# Mutating a minibinder against a Flavobacteriales Fido domain-containing protein

The target is a Fido domain-containing protein from a Flavobacteriales bacterium.

Target sequence: MIGLEEALGIHREVVSATGGSQGVRDMGGLEAALARPYATFGGEDLYPDAIGKAAAILESIVKNHPFVDGNKRTGYLLMRLVLRTYDMDVRERDDAEYDLVIQVATGQLDADGVRSWLEPRVKPVPSR

Starting binder: DYIEFRFNLDIVIFSYRFKGRKFKSKKEKKKFKKKLKKFRKKVIEEGFDKETLEEIEDVLEELN

In silico complex, binder last:
């Protein structure tokens, strides 16, 4: 599970690396987005697998806009961090990553669409 | 360790690519180059793999 301090750390590095305003606009929205992957309904996980969890966090961060700036970049990196807690990651290092995030931000893709994008692109990685 | 180092480097490189490989000012570009040079130094000091070093140097070359 990704903690609040980890998410704040990633956001700090995103803004530090390429500019933008620091700060959290909506702490409750951030905490809700971090919790969403682990939500249950009727005693069952809404997102039972790694890819579903990663898709949920990307959608929540990008749409909830909990940070003042860097929500798109941070959301994508948090999605990757969720996958890494399951020893997986996205191998794609091109414009497809940008296009994914823009499609989520414009409402063209929801969490199910993100799952479909991830499935052919996610690979196991060593935990070390 | 290498795994944490790699993810931190990815934050920096992904952010650069996502912003269209552009900066708002010469000052921000200089800060970014300085940060990349710190990553390069760490790769050399720790003896991380040649592919990681080449990736950093490729990005630095783009900034010239």

Every structure and outcome here reflects how a prediction model sees the interface, and none is a laboratory measurement.

## Round 1

What does Phe18→Tyr do in the binder's first helix, where the phenylalanine rests against the target's Lys72, Arg73, Tyr98 and Val101?

It is expected to reduce affinity, so the starting binder remains the parent sequence, the best design so far. The mutant cannot be placed reliably on the target. The added hydroxyl may lack room or a hydrogen-bonding partner.

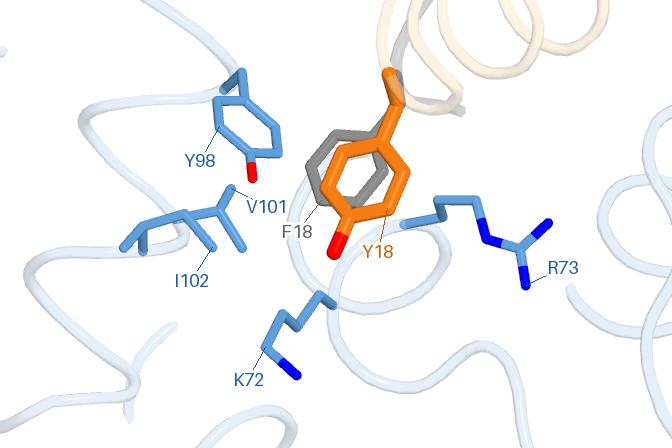
Phe18→Tyr near target Lys72, Arg73, Tyr98 and Val101, with the old side chain gray, the new one orange and target residues blue. Throughout, dashed lines are the polar contacts of just the one model drawn; the discussion ignores those that don't recur across predictions.

## Round 2

How do Asp10→Tyr and Glu28→Gln fare together? Asp10 forms a salt bridge with target Arg80, while Glu28, in the second helix, grazes target Thr18 and Gly19.

The pair is expected to reduce affinity sharply and is dropped. No dependable binding mode emerges. Losing the salt bridge is a plausible cause, though neither mutation is tested alone.

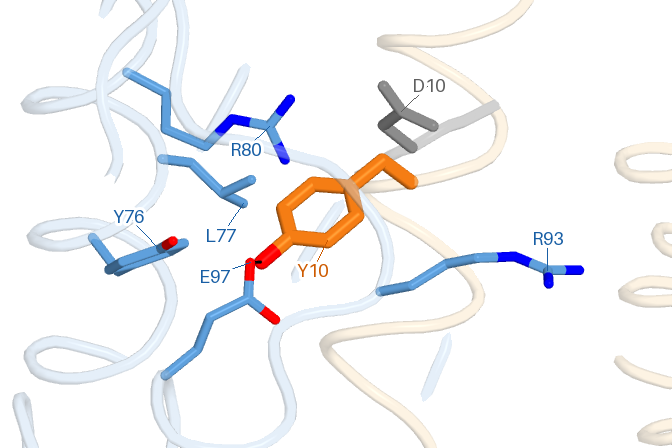
Asp10→Tyr with target Tyr76, Arg80 and Glu97.

## Round 3

What follows from Val12→Ala, at a first-helix position that only brushes target Ala17?

Affinity is expected to fall, and valine stays. The binder's placement becomes uncertain. So light a contact hardly explains the loss, though alanine offers less surface to bury.

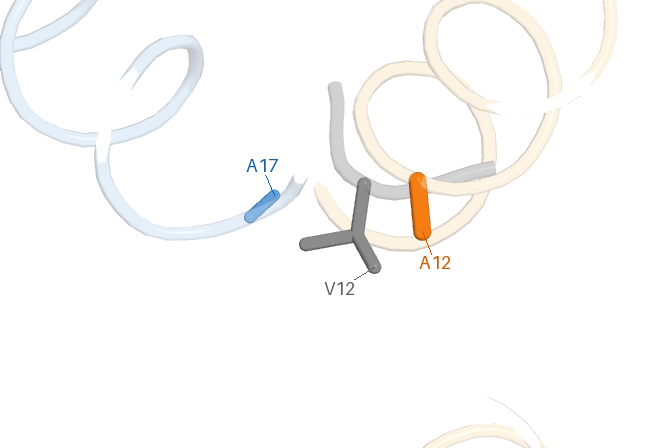
Val12→Ala beside target Ala17.

## Round 4

What happens with Asp10→Ser and Phe18→Leu? The aspartate pairs with target Arg80, and the ring lies among target Lys72, Arg73, Tyr98 and Val101.

A large reduction in affinity is expected, so neither is kept. The modelled complex is unreliable. Serine lacks the charge and leucine the broad, flat face, and either could matter.

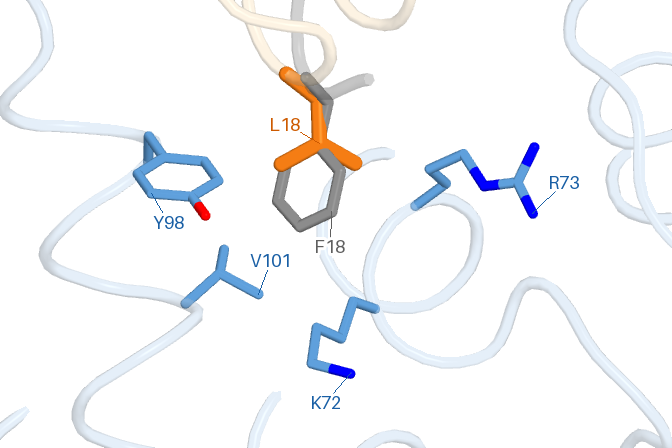
Phe18→Leu among target Lys72, Arg73, Tyr98 and Val101.

## Round 5

How does the binder respond to Phe7→His, where its first helix meets target Ile10 and Leu81?

This mutation is expected to reduce affinity and is set aside. The binder has no clear position on the target. A smaller, polar ring probably suits these hydrophobic neighbors poorly.

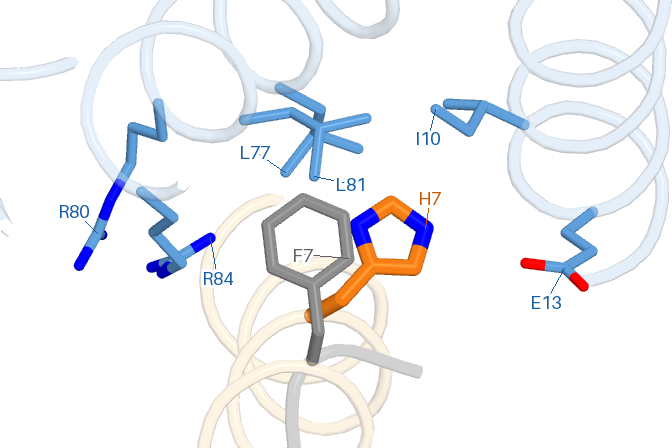
Phe7→His near target Ile10, Leu77 and Leu81.

## Round 6

What is the effect of Ser15→Tyr, given that this first-helix serine sits against target Thr18?

It is expected to reduce affinity greatly, and serine is retained. No trustworthy arrangement is found, perhaps because tyrosine is too bulky for the gap between the helices.

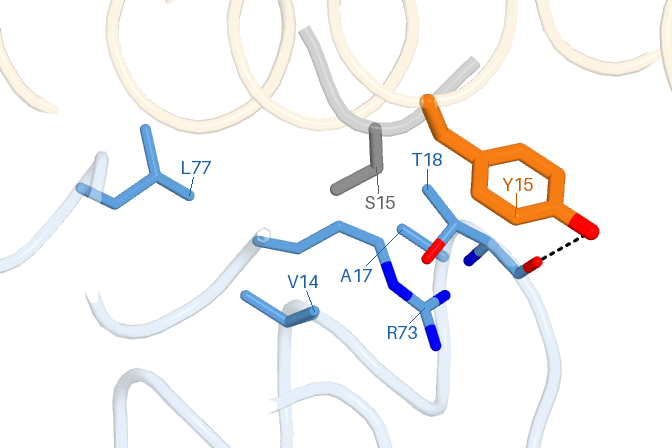
Ser15→Tyr near target Val14, Thr18 and Arg73.

## Round 7

What comes of Phe32→Arg in the second helix, where the ring makes glancing contact with target Ala17?

Expected affinity drops, leaving the parent sequence unchanged. The mutant's docking is uncertain. That faint contact explains little, but the ring may also support the binder's own fold.

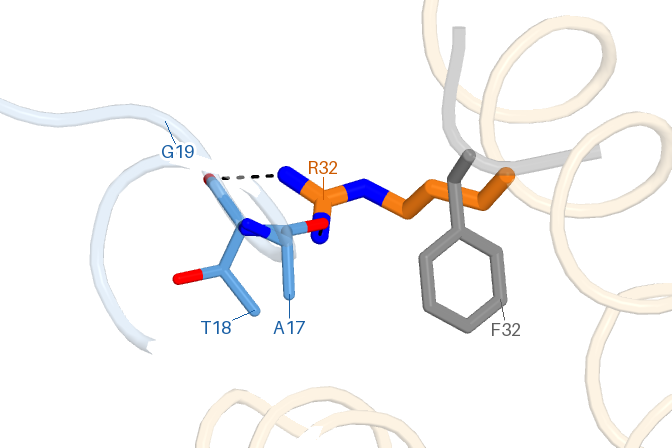
Phe32→Arg near target Ala17, Thr18 and Gly19.

## Round 8

What about Ile3→Leu, near the start of the first helix, where isoleucine leans on Ser127 and Arg128 in the target's tail?

The swap is expected to enhance affinity, and it enters the parent sequence. Leu3 makes a backbone hydrogen bond to target Arg84. Removing isoleucine's branch next to the backbone may let this end of the helix settle into place.

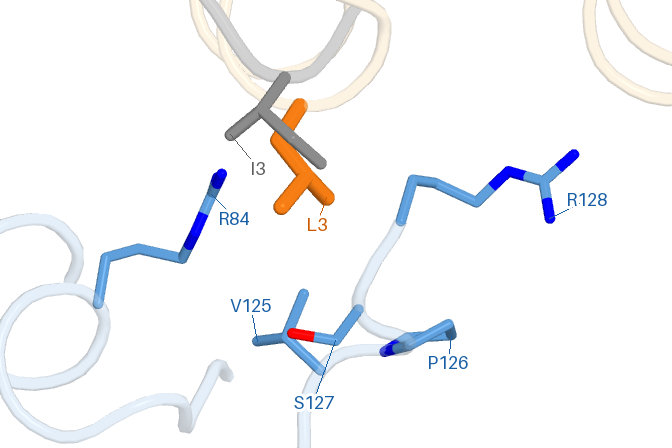
Ile3→Leu with target Arg84, Ser127 and Arg128.

## Round 9

How do Arg6→Gly and Lys19→Tyr work together? Both original residues lie near like charges, Arg6 by target Arg93 and Lys19 against target Arg73.

Together they are expected to reduce affinity steeply, and both are discarded. The complex is poorly defined. Any relief of repulsion may be outweighed by glycine loosening the helix or tyrosine crowding the interface.

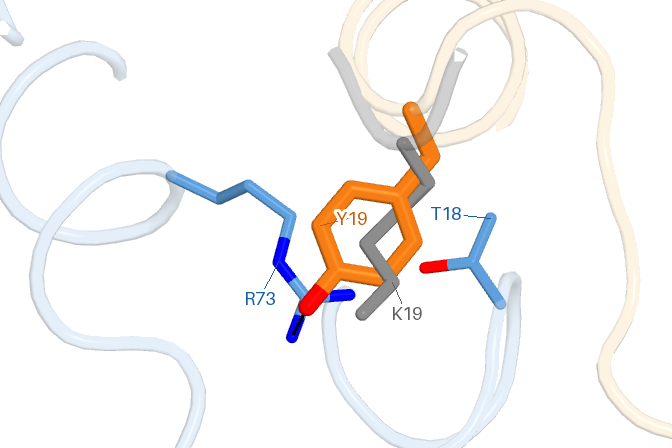
Lys19→Tyr beside target Thr18 and Arg73.

## Round 10

What results from Phe7→Leu with Phe18→Gly? Phe7 now touches target Ile10, Leu77, Arg80 and Leu81, and Phe18 still meets target Lys72, Arg73, Tyr98 and Val101.

A major loss of affinity is expected, so both rings stay. No convincing complex forms. Packing is probably lost at both ends of the helix, though the share due to each mutation is unknown.

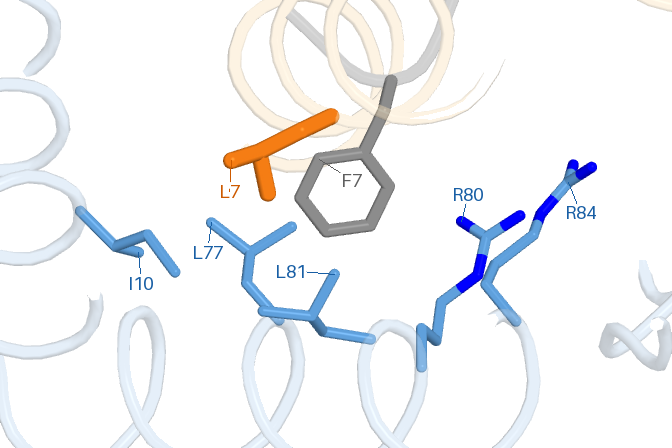
Phe7→Leu among target Ile10, Leu77, Arg80 and Leu81.

## Round 11

What does Phe14→Met do midway along the first helix, where the ring nestles among target Arg73, Tyr76, Leu77 and Glu97?

It is expected to reduce affinity substantially and is not adopted. The binder's position cannot be resolved with confidence. Methionine is also hydrophobic, which suggests that this site needs the ring's shape and rigidity.

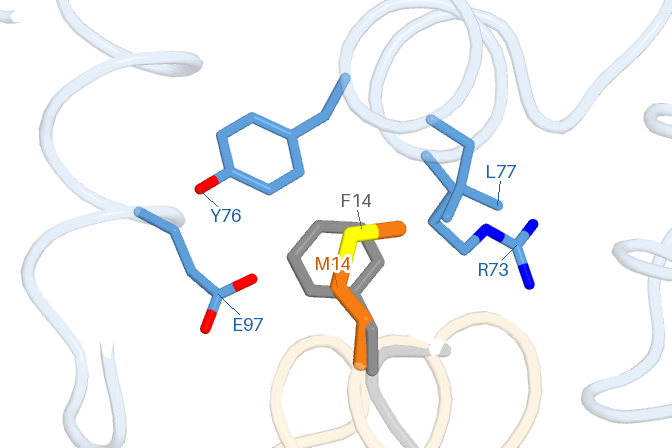
Phe14→Met among target Arg73, Tyr76, Leu77 and Glu97.

## Round 12

How does Val12→Tyr fare, with the valine now resting on target Ala17?

Tyrosine is expected to enhance affinity and joins the parent sequence. It keeps the Ala17 contact and hydrogen-bonds to target Glu13, while binder Lys35 loses its salt bridge to Glu13 and its hydrogen bond to target Ser16. A larger side chain with a polar tip seems to repay that cost, consistent with alanine's poorer showing.

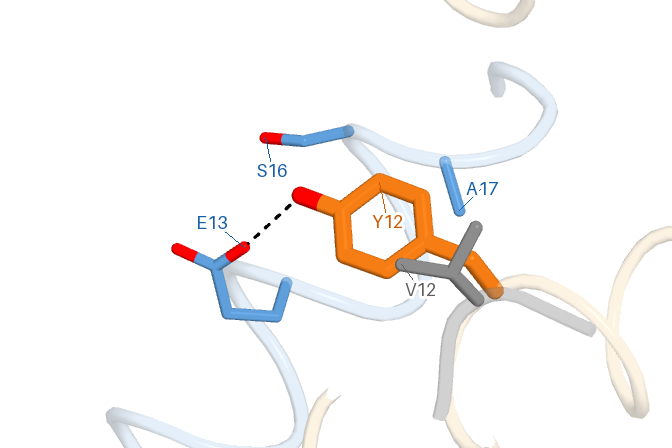
Val12→Tyr with target Glu13, Ser16 and Ala17.

## Round 13

What follows from Tyr12→Glu and Lys24→Asn? Tyr12 engages target Glu13 and Ala17, while Lys24, in a binder loop, skims target Gly20 and Asp69.

The combination is expected to reduce affinity markedly and is abandoned. Its binding mode is unclear. Glutamate could repel target Glu13, although the loop mutation may contribute too.

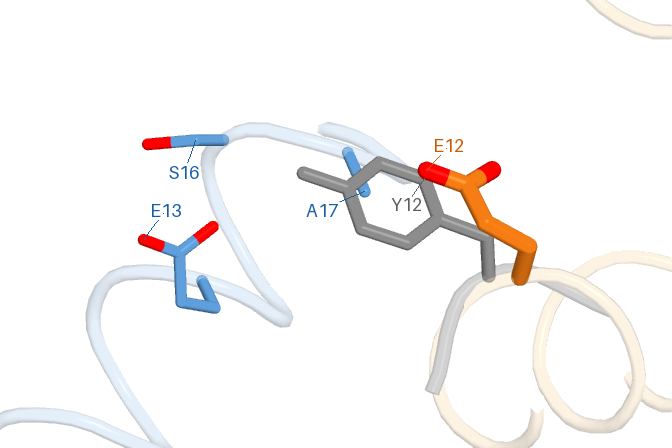
Tyr12→Glu near target Glu13, Ser16 and Ala17.

## Round 14

What happens with Leu3→Ser, where leucine touches target Ser127 and bonds through its backbone to target Arg84?

Affinity is expected to stay about level, so the parent sequence keeps leucine. Serine preserves the backbone bond and adds its own hydrogen bond to Arg84, but loses the Ser127 contact. The backbone interaction may matter more here than hydrophobic bulk.

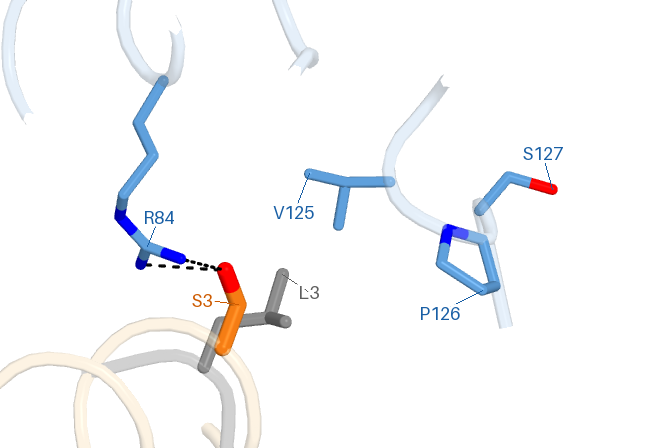
Leu3→Ser with target Arg84, Pro126 and Ser127.

## Round 15

How does Ser15→Tyr behave in the current parent sequence, where serine still adjoins target Thr18?

Again it is expected to reduce affinity severely, and serine stays. The placement is once more unreliable, supporting the idea that space here is tight.

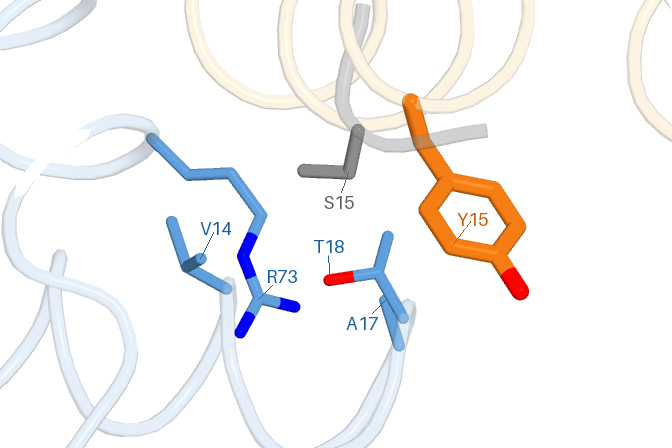
Ser15→Tyr near target Val14, Thr18 and Arg73.

## Round 16

What do Asn8→Leu and Glu28→Ile bring? Asn8, in the first helix, has no lasting target contact, and Glu28 only just reaches target Thr18 and Gly19.

The pair is expected to enhance affinity, and both are carried forward. Leu8 lies against target Glu13, and Ile28 settles onto Thr18 and Gly19. Binder Lys24 also gains a backbone-to-backbone hydrogen bond with Thr18 and touches Gly19. Nonpolar side chains probably extend the buried surface, but neither mutation can be credited alone.

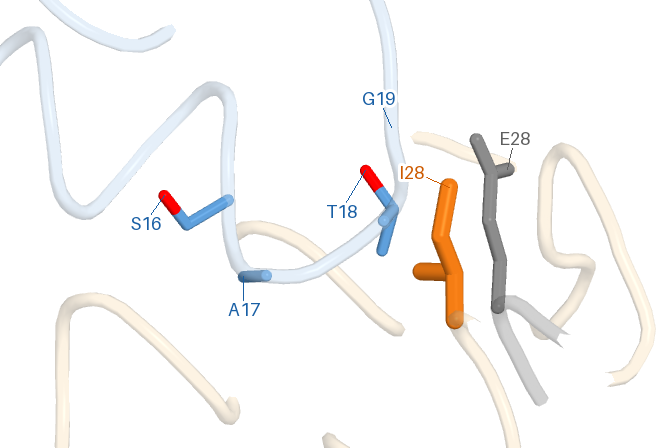
Glu28→Ile beside target Ala17, Thr18 and Gly19.

## Round 17

What is the effect of Glu54→Lys in the third helix, where glutamate makes no persistent contact with the target?

Expected affinity is essentially unchanged, and the parent sequence stands. Lysine makes no lasting contact either, so the charge reversal is probably too distant to matter.

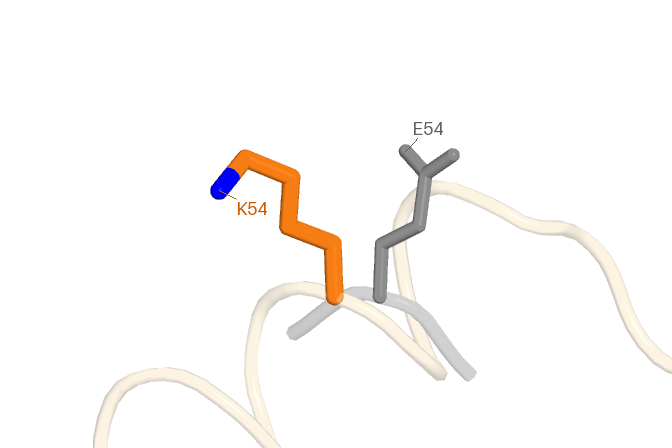
Glu54→Lys, with no target residue near enough to be drawn.

## Round 18

How do Tyr12→Arg and Phe14→Glu fare? Tyr12 hydrogen-bonds to target Glu13 and covers Ala17, while Phe14 sits among target Arg73, Tyr76, Leu77 and Glu97.

They are expected to reduce affinity heavily and are rejected. Arg12 forms a salt bridge with target Glu13, and Glu14 with target Arg80. However, binder Leu8, Ile11 and Phe32 lose contact with target Glu13, Ile10 and Ala17, respectively, and binder Arg6 approaches the like charge of target Arg91. The new ion pairs apparently cannot replace the lost packing.

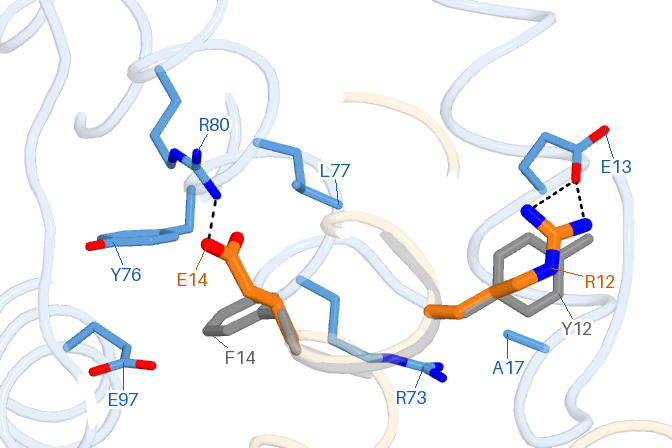
Phe14→Glu and Tyr12→Arg with target Glu13, Ala17, Arg73 and Arg80.

## The resulting design

The best design comes from round 16 and carries Ile3→Leu, Asn8→Leu, Val12→Tyr and Glu28→Ile. Its interface is confidently predicted, and its expected affinity is far above the starting binder's.

Final binder: DYLEFRFLLDIYIFSYRFKGRKFKSKKIKKKFKKKLKKFRKKVIEEGFDKETLEEIEDVLEELN

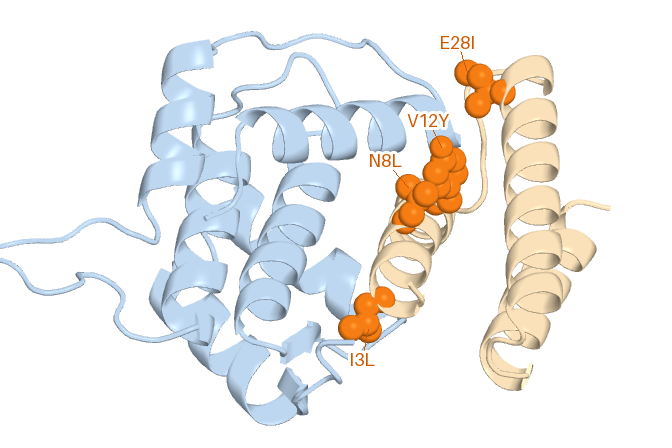
The whole final complex, with the target pale blue, the binder pale orange and side chains that differ from the start as orange spheres.

## What this target wants from a binder

The predictions favor a hydrophobic stripe along the binder's first helix, with phenylalanine at positions 7, 14 and 18. Ile11, never mutated, lies within it against target Ile10, Glu13, Val14 and Leu77. Alongside, they favor keeping Asp10 paired with target Arg80, though it was only changed in combination.

At the edges, the predictions favor tyrosine at binder position 12 for target Glu13 and Ala17, and Phe32 beside that same alanine. Leu8 and Ile28 are favored as a pair, the latter meeting target Thr18 and Gly19. Position 3 takes leucine or serine, each with a backbone bond to target Arg84.

The predictions argue against a bulky ring at position 15, shrinking position 12, replacing the stripe's phenylalanines even with similar residues, and trading aromatic packing for salt bridges.